# Side-chain substitutions in a minibinder against a Treponema phosphoesterase

The site poses a problem of mixed chemistry: exposed aliphatic and aromatic side chains lie among histidines, asparagines and arginines, many of them on loops. A binder has to cover the greasy patches while repaying the polar groups for the water they lose. The target is a calcineurin-like phosphoesterase superfamily protein from Treponema, and the binder is a helical miniprotein of 78 residues.

Target sequence: MFTQITTDDFSLGYSPEKIYLTSDLHLFHINIIKYCNRPFEYSAEGCTKMNEFILKKFDALPEDCLIWNFGDVFLNLRLGNDRIMQDIMRMKKNRKMCLILGNHDFRARKKPFPNYIEYFKYLGFDEVYKGPLQFGNYIFSHEPVFIEKESGLVNIHGHTHEKMVTEDYFLSEYNKSFSHKKVNPEQYKNICMDANDFHILKWEEIIKAF

Starting binder: GLSDLTPEEATEFYERLREKLDKPEVQALKEEVKNGKLTKEEFIDNMQYFGHDLKKFNPDKPVTDFDIEAFVKKFLKE

Every structure and outcome here is a computed prediction, untested by experiment. Each step makes a substitution in the template, meaning the best design so far, and is judged against it.

## Step 1: N46W

Binder N46, on helix 3, hydrogen bonds to the backbone of target I30 and N31 and rests against target I30 and L75. With tryptophan here, predicted affinity falls steeply, and the starting design remains the template.

The variant cannot be placed reliably on the target. A small amide reaching the target's main chain implies a close approach, which probably leaves no room for an indole.

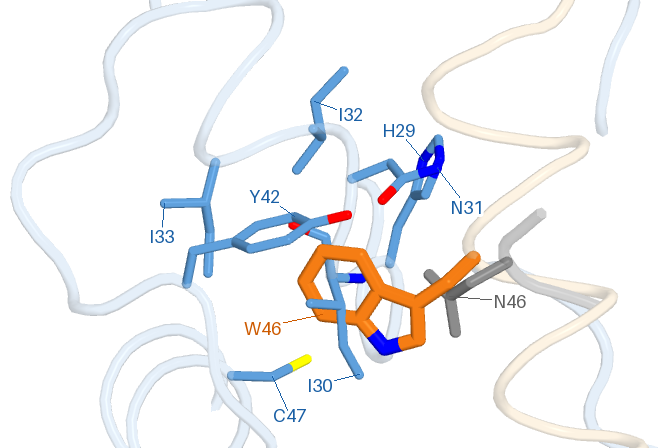
N46W laid onto the template's pose, with the old side chain gray, the new one orange, and target residues including H29, I30 and N31 blue. Throughout, dashed lines are the polar contacts of just the one model drawn; only those that persist from model to model count as bonds in the text.

## Step 2: E32F

On helix 2, binder E32 lies against target S43 and hydrogen bonds to the backbone of target A44. Phenylalanine is predicted to be severely damaging and is not kept.

No dependable binding mode emerges. A phenyl ring cannot take over the carboxylate's hydrogen bond, and it may cover a backbone group that then has no partner.

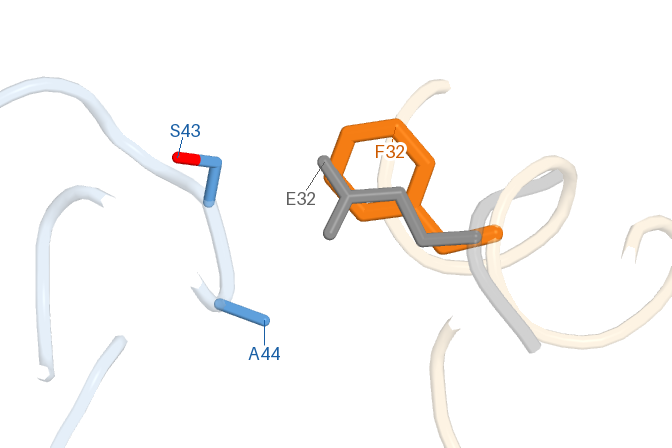
E32F overlaid on the template's pose, beside target S43 and A44.

## Step 3: V26K

Binder V26, also on helix 2, only grazes target Y42. The lysine variant is a much poorer predicted binder, so valine stays.

Its position on the target is uncertain, and so slight a contact hardly explains the loss. Valine may support the binder's own packing, which a long, charged chain could disturb.

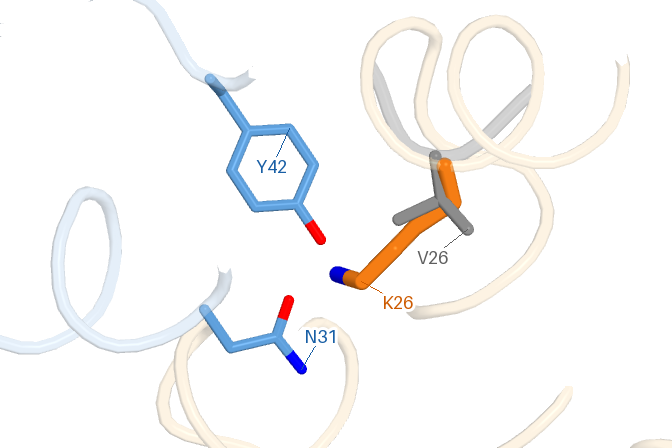
V26K superposed on the template's pose, with target N31 and Y42.

## Step 4: F66D

Binder F66 sits on helix 4 and makes no persistent contact with the target. Aspartate is expected to enhance affinity, and F66D enters the template.

D66 has no stable target partner either, but its binder neighbour D65 gains a salt bridge to target R107. The benefit seems indirect: helix 4 may settle differently, or the extra negative charge may suit an arginine-rich site.

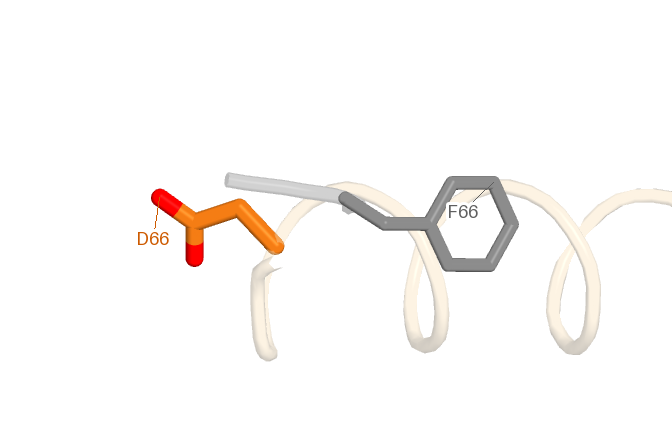
F66D with the earlier binder laid onto the new pose, and no target residue near enough to draw.

## Step 5: F50L

Binder F50, on helix 3, touches target Y35 in the starting design and target N31 in the present template. Predicted affinity is far lower with leucine, which is set aside.

The modelled complex loses its defined arrangement. Leucine preserves the hydrophobic character, so the ring's size or flat shape probably matters, either against the target or within the binder.

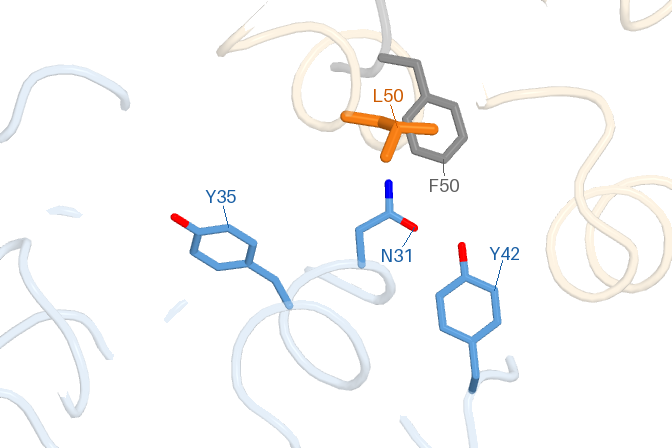
F50L with target N31, Y35 and Y42.

## Step 6: N46F

In this template, binder N46 still nestles against target I30 and L75, bonding to the I30 backbone and, through its own backbone, to target N31. Phenylalanine is expected to reduce affinity sharply, and asparagine is retained.

As with tryptophan, there is no trustworthy docked structure. Both aromatics add bulk and remove the amide, so these variants cannot separate crowding from lost hydrogen bonding.

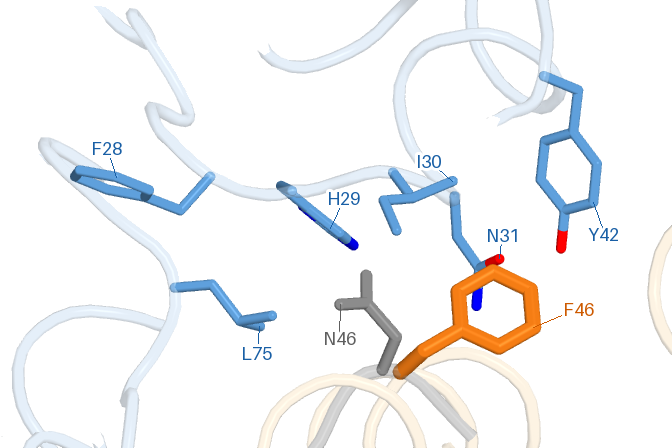
N46F laid onto the template's pose, among target residues including F28, I30, N31 and L75.

## Step 7: L29V

Binder L29 projects from helix 2 onto a patch formed by target I30, Y42 and S43. Predicted affinity falls a long way with valine, leaving the template unchanged.

The variant finds no convincing seat. Valine is shorter and branches at the beta carbon, so it probably fails to span the patch, and it is also less comfortable in a helix.

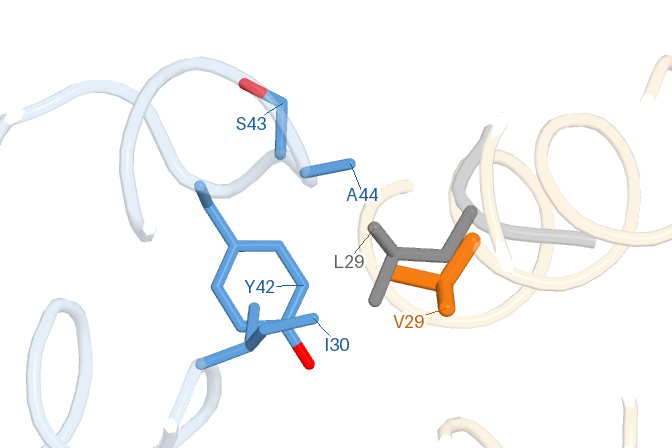
L29V overlaid on the template's pose, with target I30, Y42, S43 and A44.

## Step 8: L29E

The same binder leucine, lying against target I30, Y42 and S43, now becomes glutamate. This is a far poorer predicted binder and is dropped.

Its contacts cannot be assigned with confidence. Glutamate has the length, but pressing a carboxylate against isoleucine and a tyrosine ring would likely strip its water without supplying a countercharge.

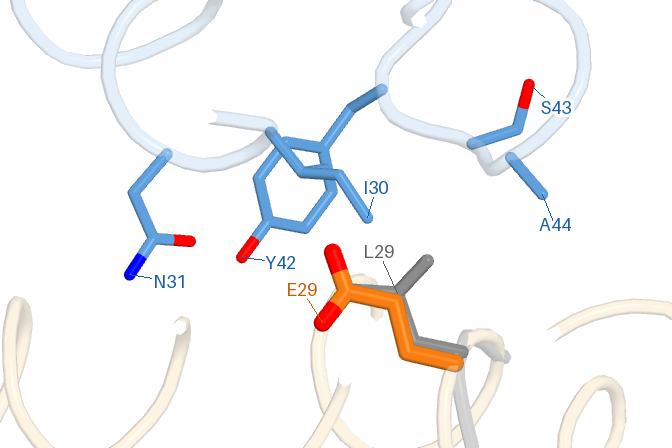
L29E superposed on the template's pose, near target I30, N31, Y42, S43 and A44.

## Step 9: L29A

Alanine trims binder L29, the partner of target I30, Y42 and S43, to a methyl group. The substitution is predicted to be very damaging, and leucine stays.

Again the binding mode is unresolved. Because alanine favors helices, helix propensity alone is unlikely to explain the losses at this position. Missing nonpolar contact fits valine, glutamate and alanine alike.

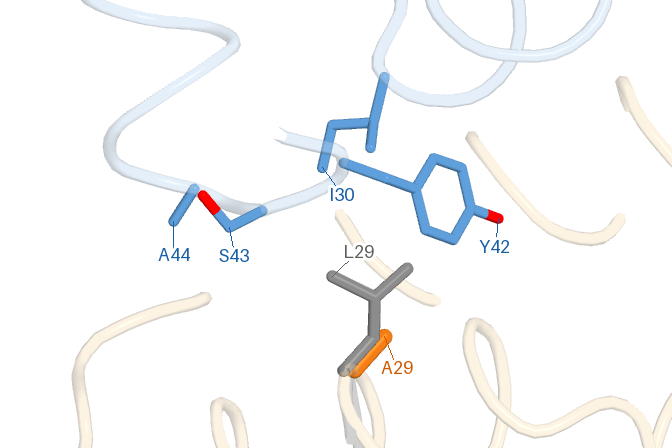
L29A laid onto the template's pose, facing target I30, Y42, S43 and A44.

## Step 10: H52E

Binder H52, on helix 3, leans on target R107 and hydrogen bonds to it. Predicted affinity is about the same with glutamate, so the template keeps histidine.

E52 forms a salt bridge with that arginine. Exchanging one polar interaction for another may gain little, particularly if water competes for the charges.

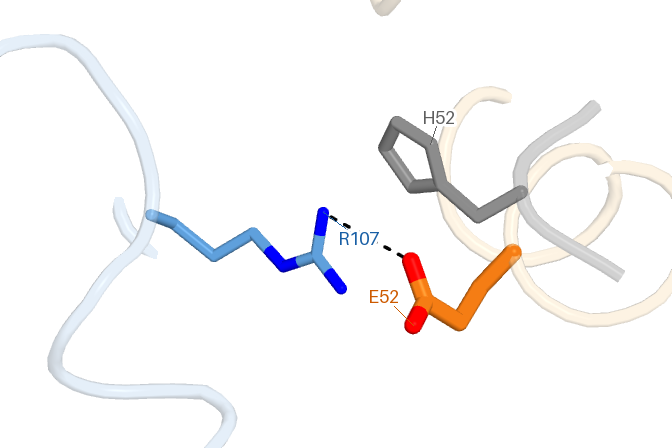
H52E beside target R107.

## Step 11: Y49D

Binder Y49, on helix 3, lies against target L75 and H104 and hydrogen bonds to the latter. With aspartate, predicted affinity rises greatly, and the template becomes F66D/Y49D.

D49 takes different partners, hydrogen bonding to target H29 and N31 and touching target H29 and Y35. A short carboxylate probably matches this cluster of donors better than a large ring does. Elsewhere, binder K55 no longer sits close to the like charge of target R107, which may also help. The gain comes even though binder D65 loses its salt bridge to that arginine.

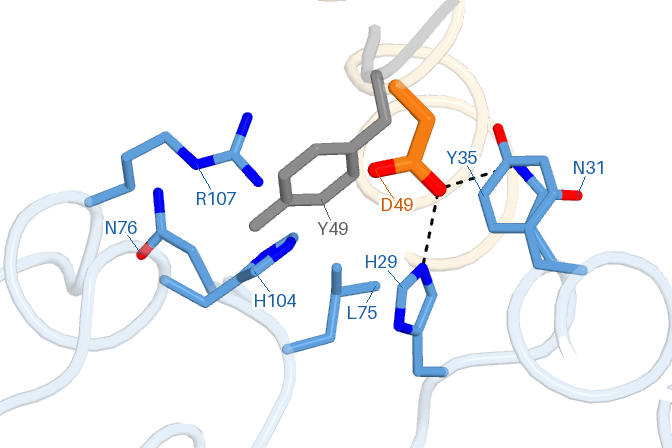
Y49D among target residues including H29, N31, Y35, L75 and H104.

## Step 12: D45Y

Binder D45, on helix 3, touches target L77, hydrogen bonds to the backbone of target R78, and forms salt bridges with target R78 and R109. Tyrosine is predicted to be tolerated, with no clear gain, and is not adopted.

Y45 spreads over target L75, N76, L77, R78 and R109 and hydrogen bonds to the arginines. The broader packing plausibly offsets the lost charge pairing.

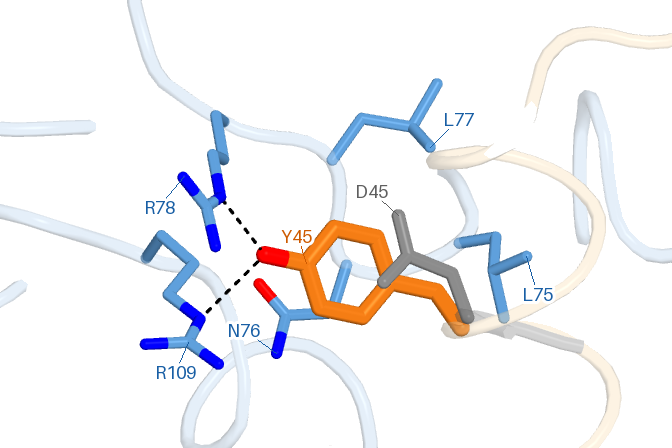
D45Y with target L75, N76, L77, R78 and R109.

## Step 13: L38F

From the loop between helices 2 and 3, binder L38 contacts target I30 and A44. Phenylalanine leaves predicted affinity essentially level, and the template stands.

F38 covers the same residues, suggesting that there is room for a larger hydrophobe. Other contacts slip, however: binder E42 leaves target L79, while target R78 loses its backbone hydrogen bond with binder D45 and its salt bridge with binder E69. These losses may cancel any benefit from the ring.

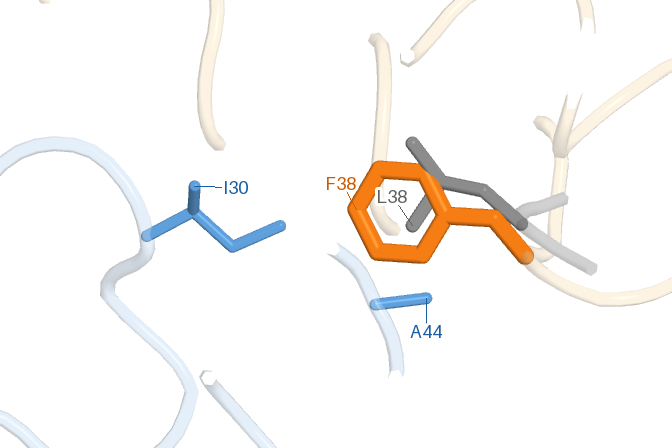
L38F next to target I30 and A44.

## Step 14: D49Q

Binder D49, hydrogen bonded to target H29 and N31 and touching target Y35, is exchanged for glutamine. Predicted affinity is lower, so aspartate is carried on.

Q49 keeps the bond to target H29 and reaches target L75, but gives up N31 and Y35. Binder F50 picks up contact with those target residues and binder D65 regains target R107, evidently without making up the difference. The position seems to prefer aspartate's short reach, its charge, or both.

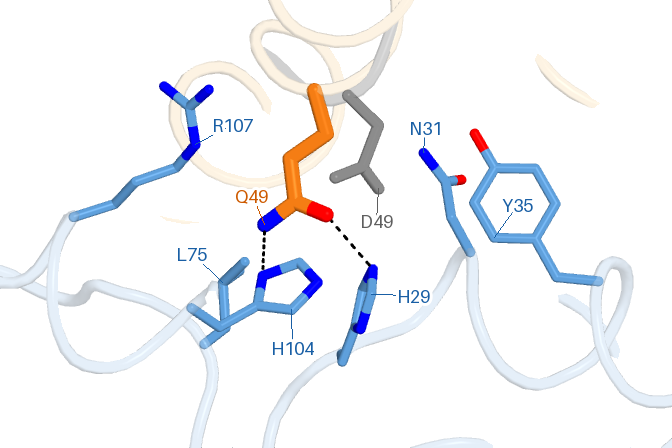
D49Q with target residues including H29, N31, Y35 and L75.

## Step 15: E42L

Binder E42, early in helix 3, rests on target L79 and forms a salt bridge with target R83. Leucine is predicted to be advantageous, making the template F66D/Y49D/E42L.

L42 packs against target F28, and binder N46 gains contact with target H29. Covering an aromatic ring is probably worth more here than the ion pair, and it may let helix 3 sit more snugly.

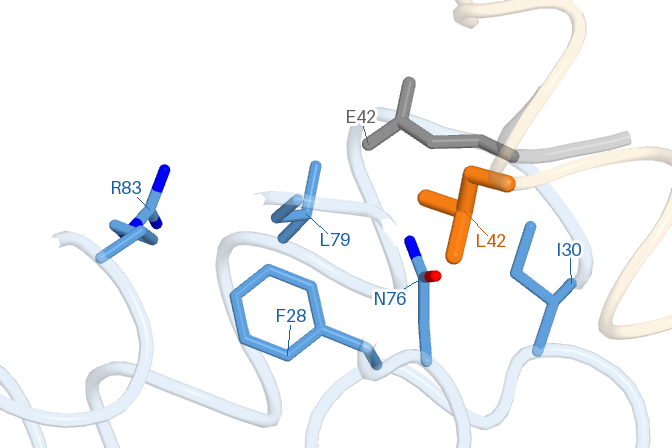
E42L among target F28, I30, N76, L79 and R83.

## Step 16: H52E

Glutamate replaces binder H52 in the current template, where the histidine touches target R107 without a hydrogen bond. Predicted affinity hardly moves, and histidine remains.

E52 keeps the contact and adds a salt bridge to the arginine. The same result in two backgrounds suggests that this ion pair brings little net benefit.

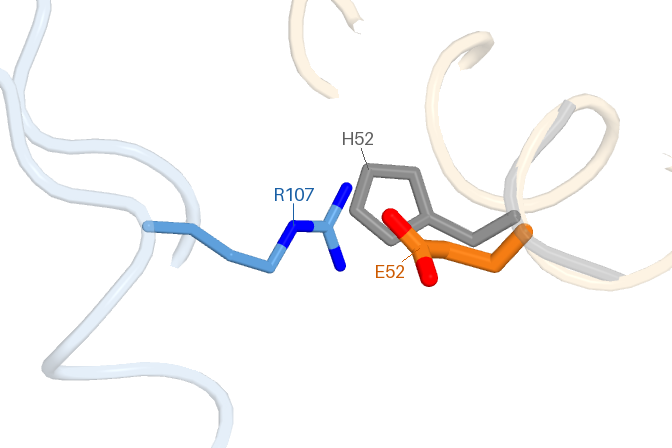
H52E in the later template, with target R107.

## Step 17: M47I

Binder M47, on helix 3, makes only glancing contact with target N31 and Y42. Isoleucine is expected to reduce affinity and is not taken forward.

I47 has no lasting contact with the target. Such light contacts explain the loss only weakly; a rigid, beta-branched side chain may also fit the binder's own structure less well than flexible methionine.

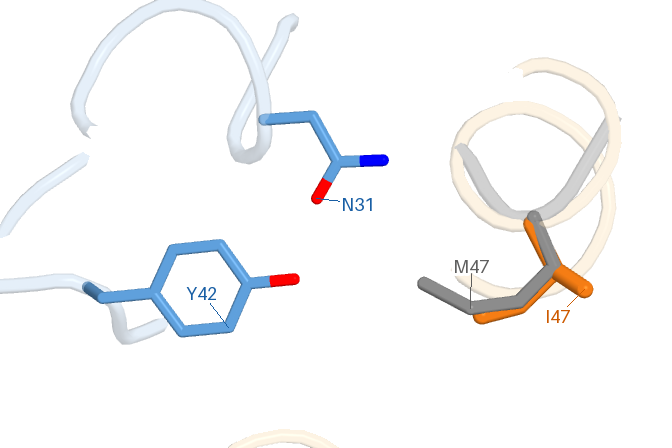
M47I near target N31 and Y42.

## Step 18: L29F

Phenylalanine puts a larger hydrophobe at binder L29, against target I30, Y42 and S43. The variant is a poorer predicted binder, though less severely so than the other substitutions here, and leucine is kept.

F29 contacts the same patch, while binder E32 shifts its packing from target S43 to A44. The ring seems to supply enough nonpolar surface to hold the binding mode, but its bulk may nudge neighbouring contacts out of place.

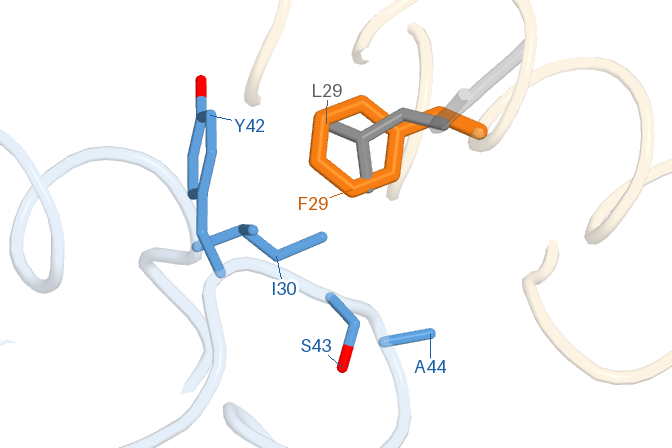
L29F against target I30, Y42, S43 and A44.

## The design with F66D/Y49D/E42L

The best design of the series carries F66D/Y49D/E42L. Its predicted affinity is far higher than that of the start, and its interface is modelled with confidence.

Final binder: GLSDLTPEEATEFYERLREKLDKPEVQALKEEVKNGKLTKELFIDNMQDFGHDLKKFNPDKPVTDDDIEAFVKKFLKE

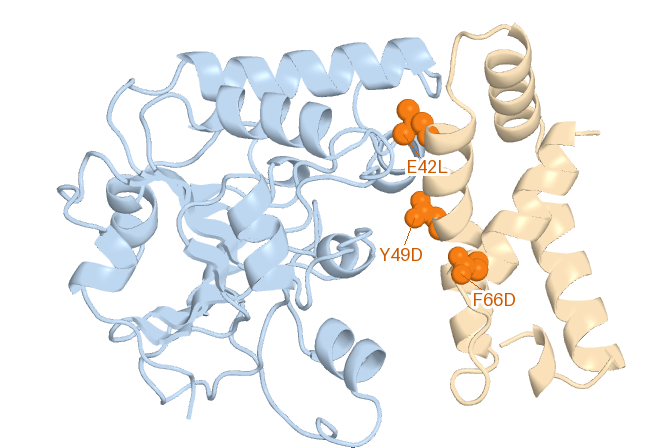
The whole final complex, with the target pale blue, the binder pale orange and the side chains of F66D/Y49D/E42L as orange spheres.

## What this target wants from a binder

The predictions favor small polar side chains on helix 3, facing the target stretch from F28 to N31. Binder N46 hydrogen bonds to the backbone of target F28, I30 and N31. Binder D49 bonds to target H29 and N31 and, in the final model, also pairs with target R107. Aromatics at binder position 46, and tyrosine or glutamine at 49, lower predicted affinity.

Around this polar centre, the models favor hydrophobes of matching size: leucine at binder position 29 for target I30 and Y42, leucine at binder position 42 for target F28, and leucine or phenylalanine at binder position 38. Position 29 is especially particular, with smaller, charged and larger replacements all disfavored. Nearby, binder E32 is best left able to bond to the backbone of target A44.

Toward the target's arginines, binder D45 and E69 supply salt bridges, but there is some latitude: tyrosine serves about as well at binder position 45, and glutamate adds nothing clear at 52. Finally, little direct contact does not make a position free to change. The predictions favor aspartate over phenylalanine at binder position 66, and they argue against V26K, M47I and F50L.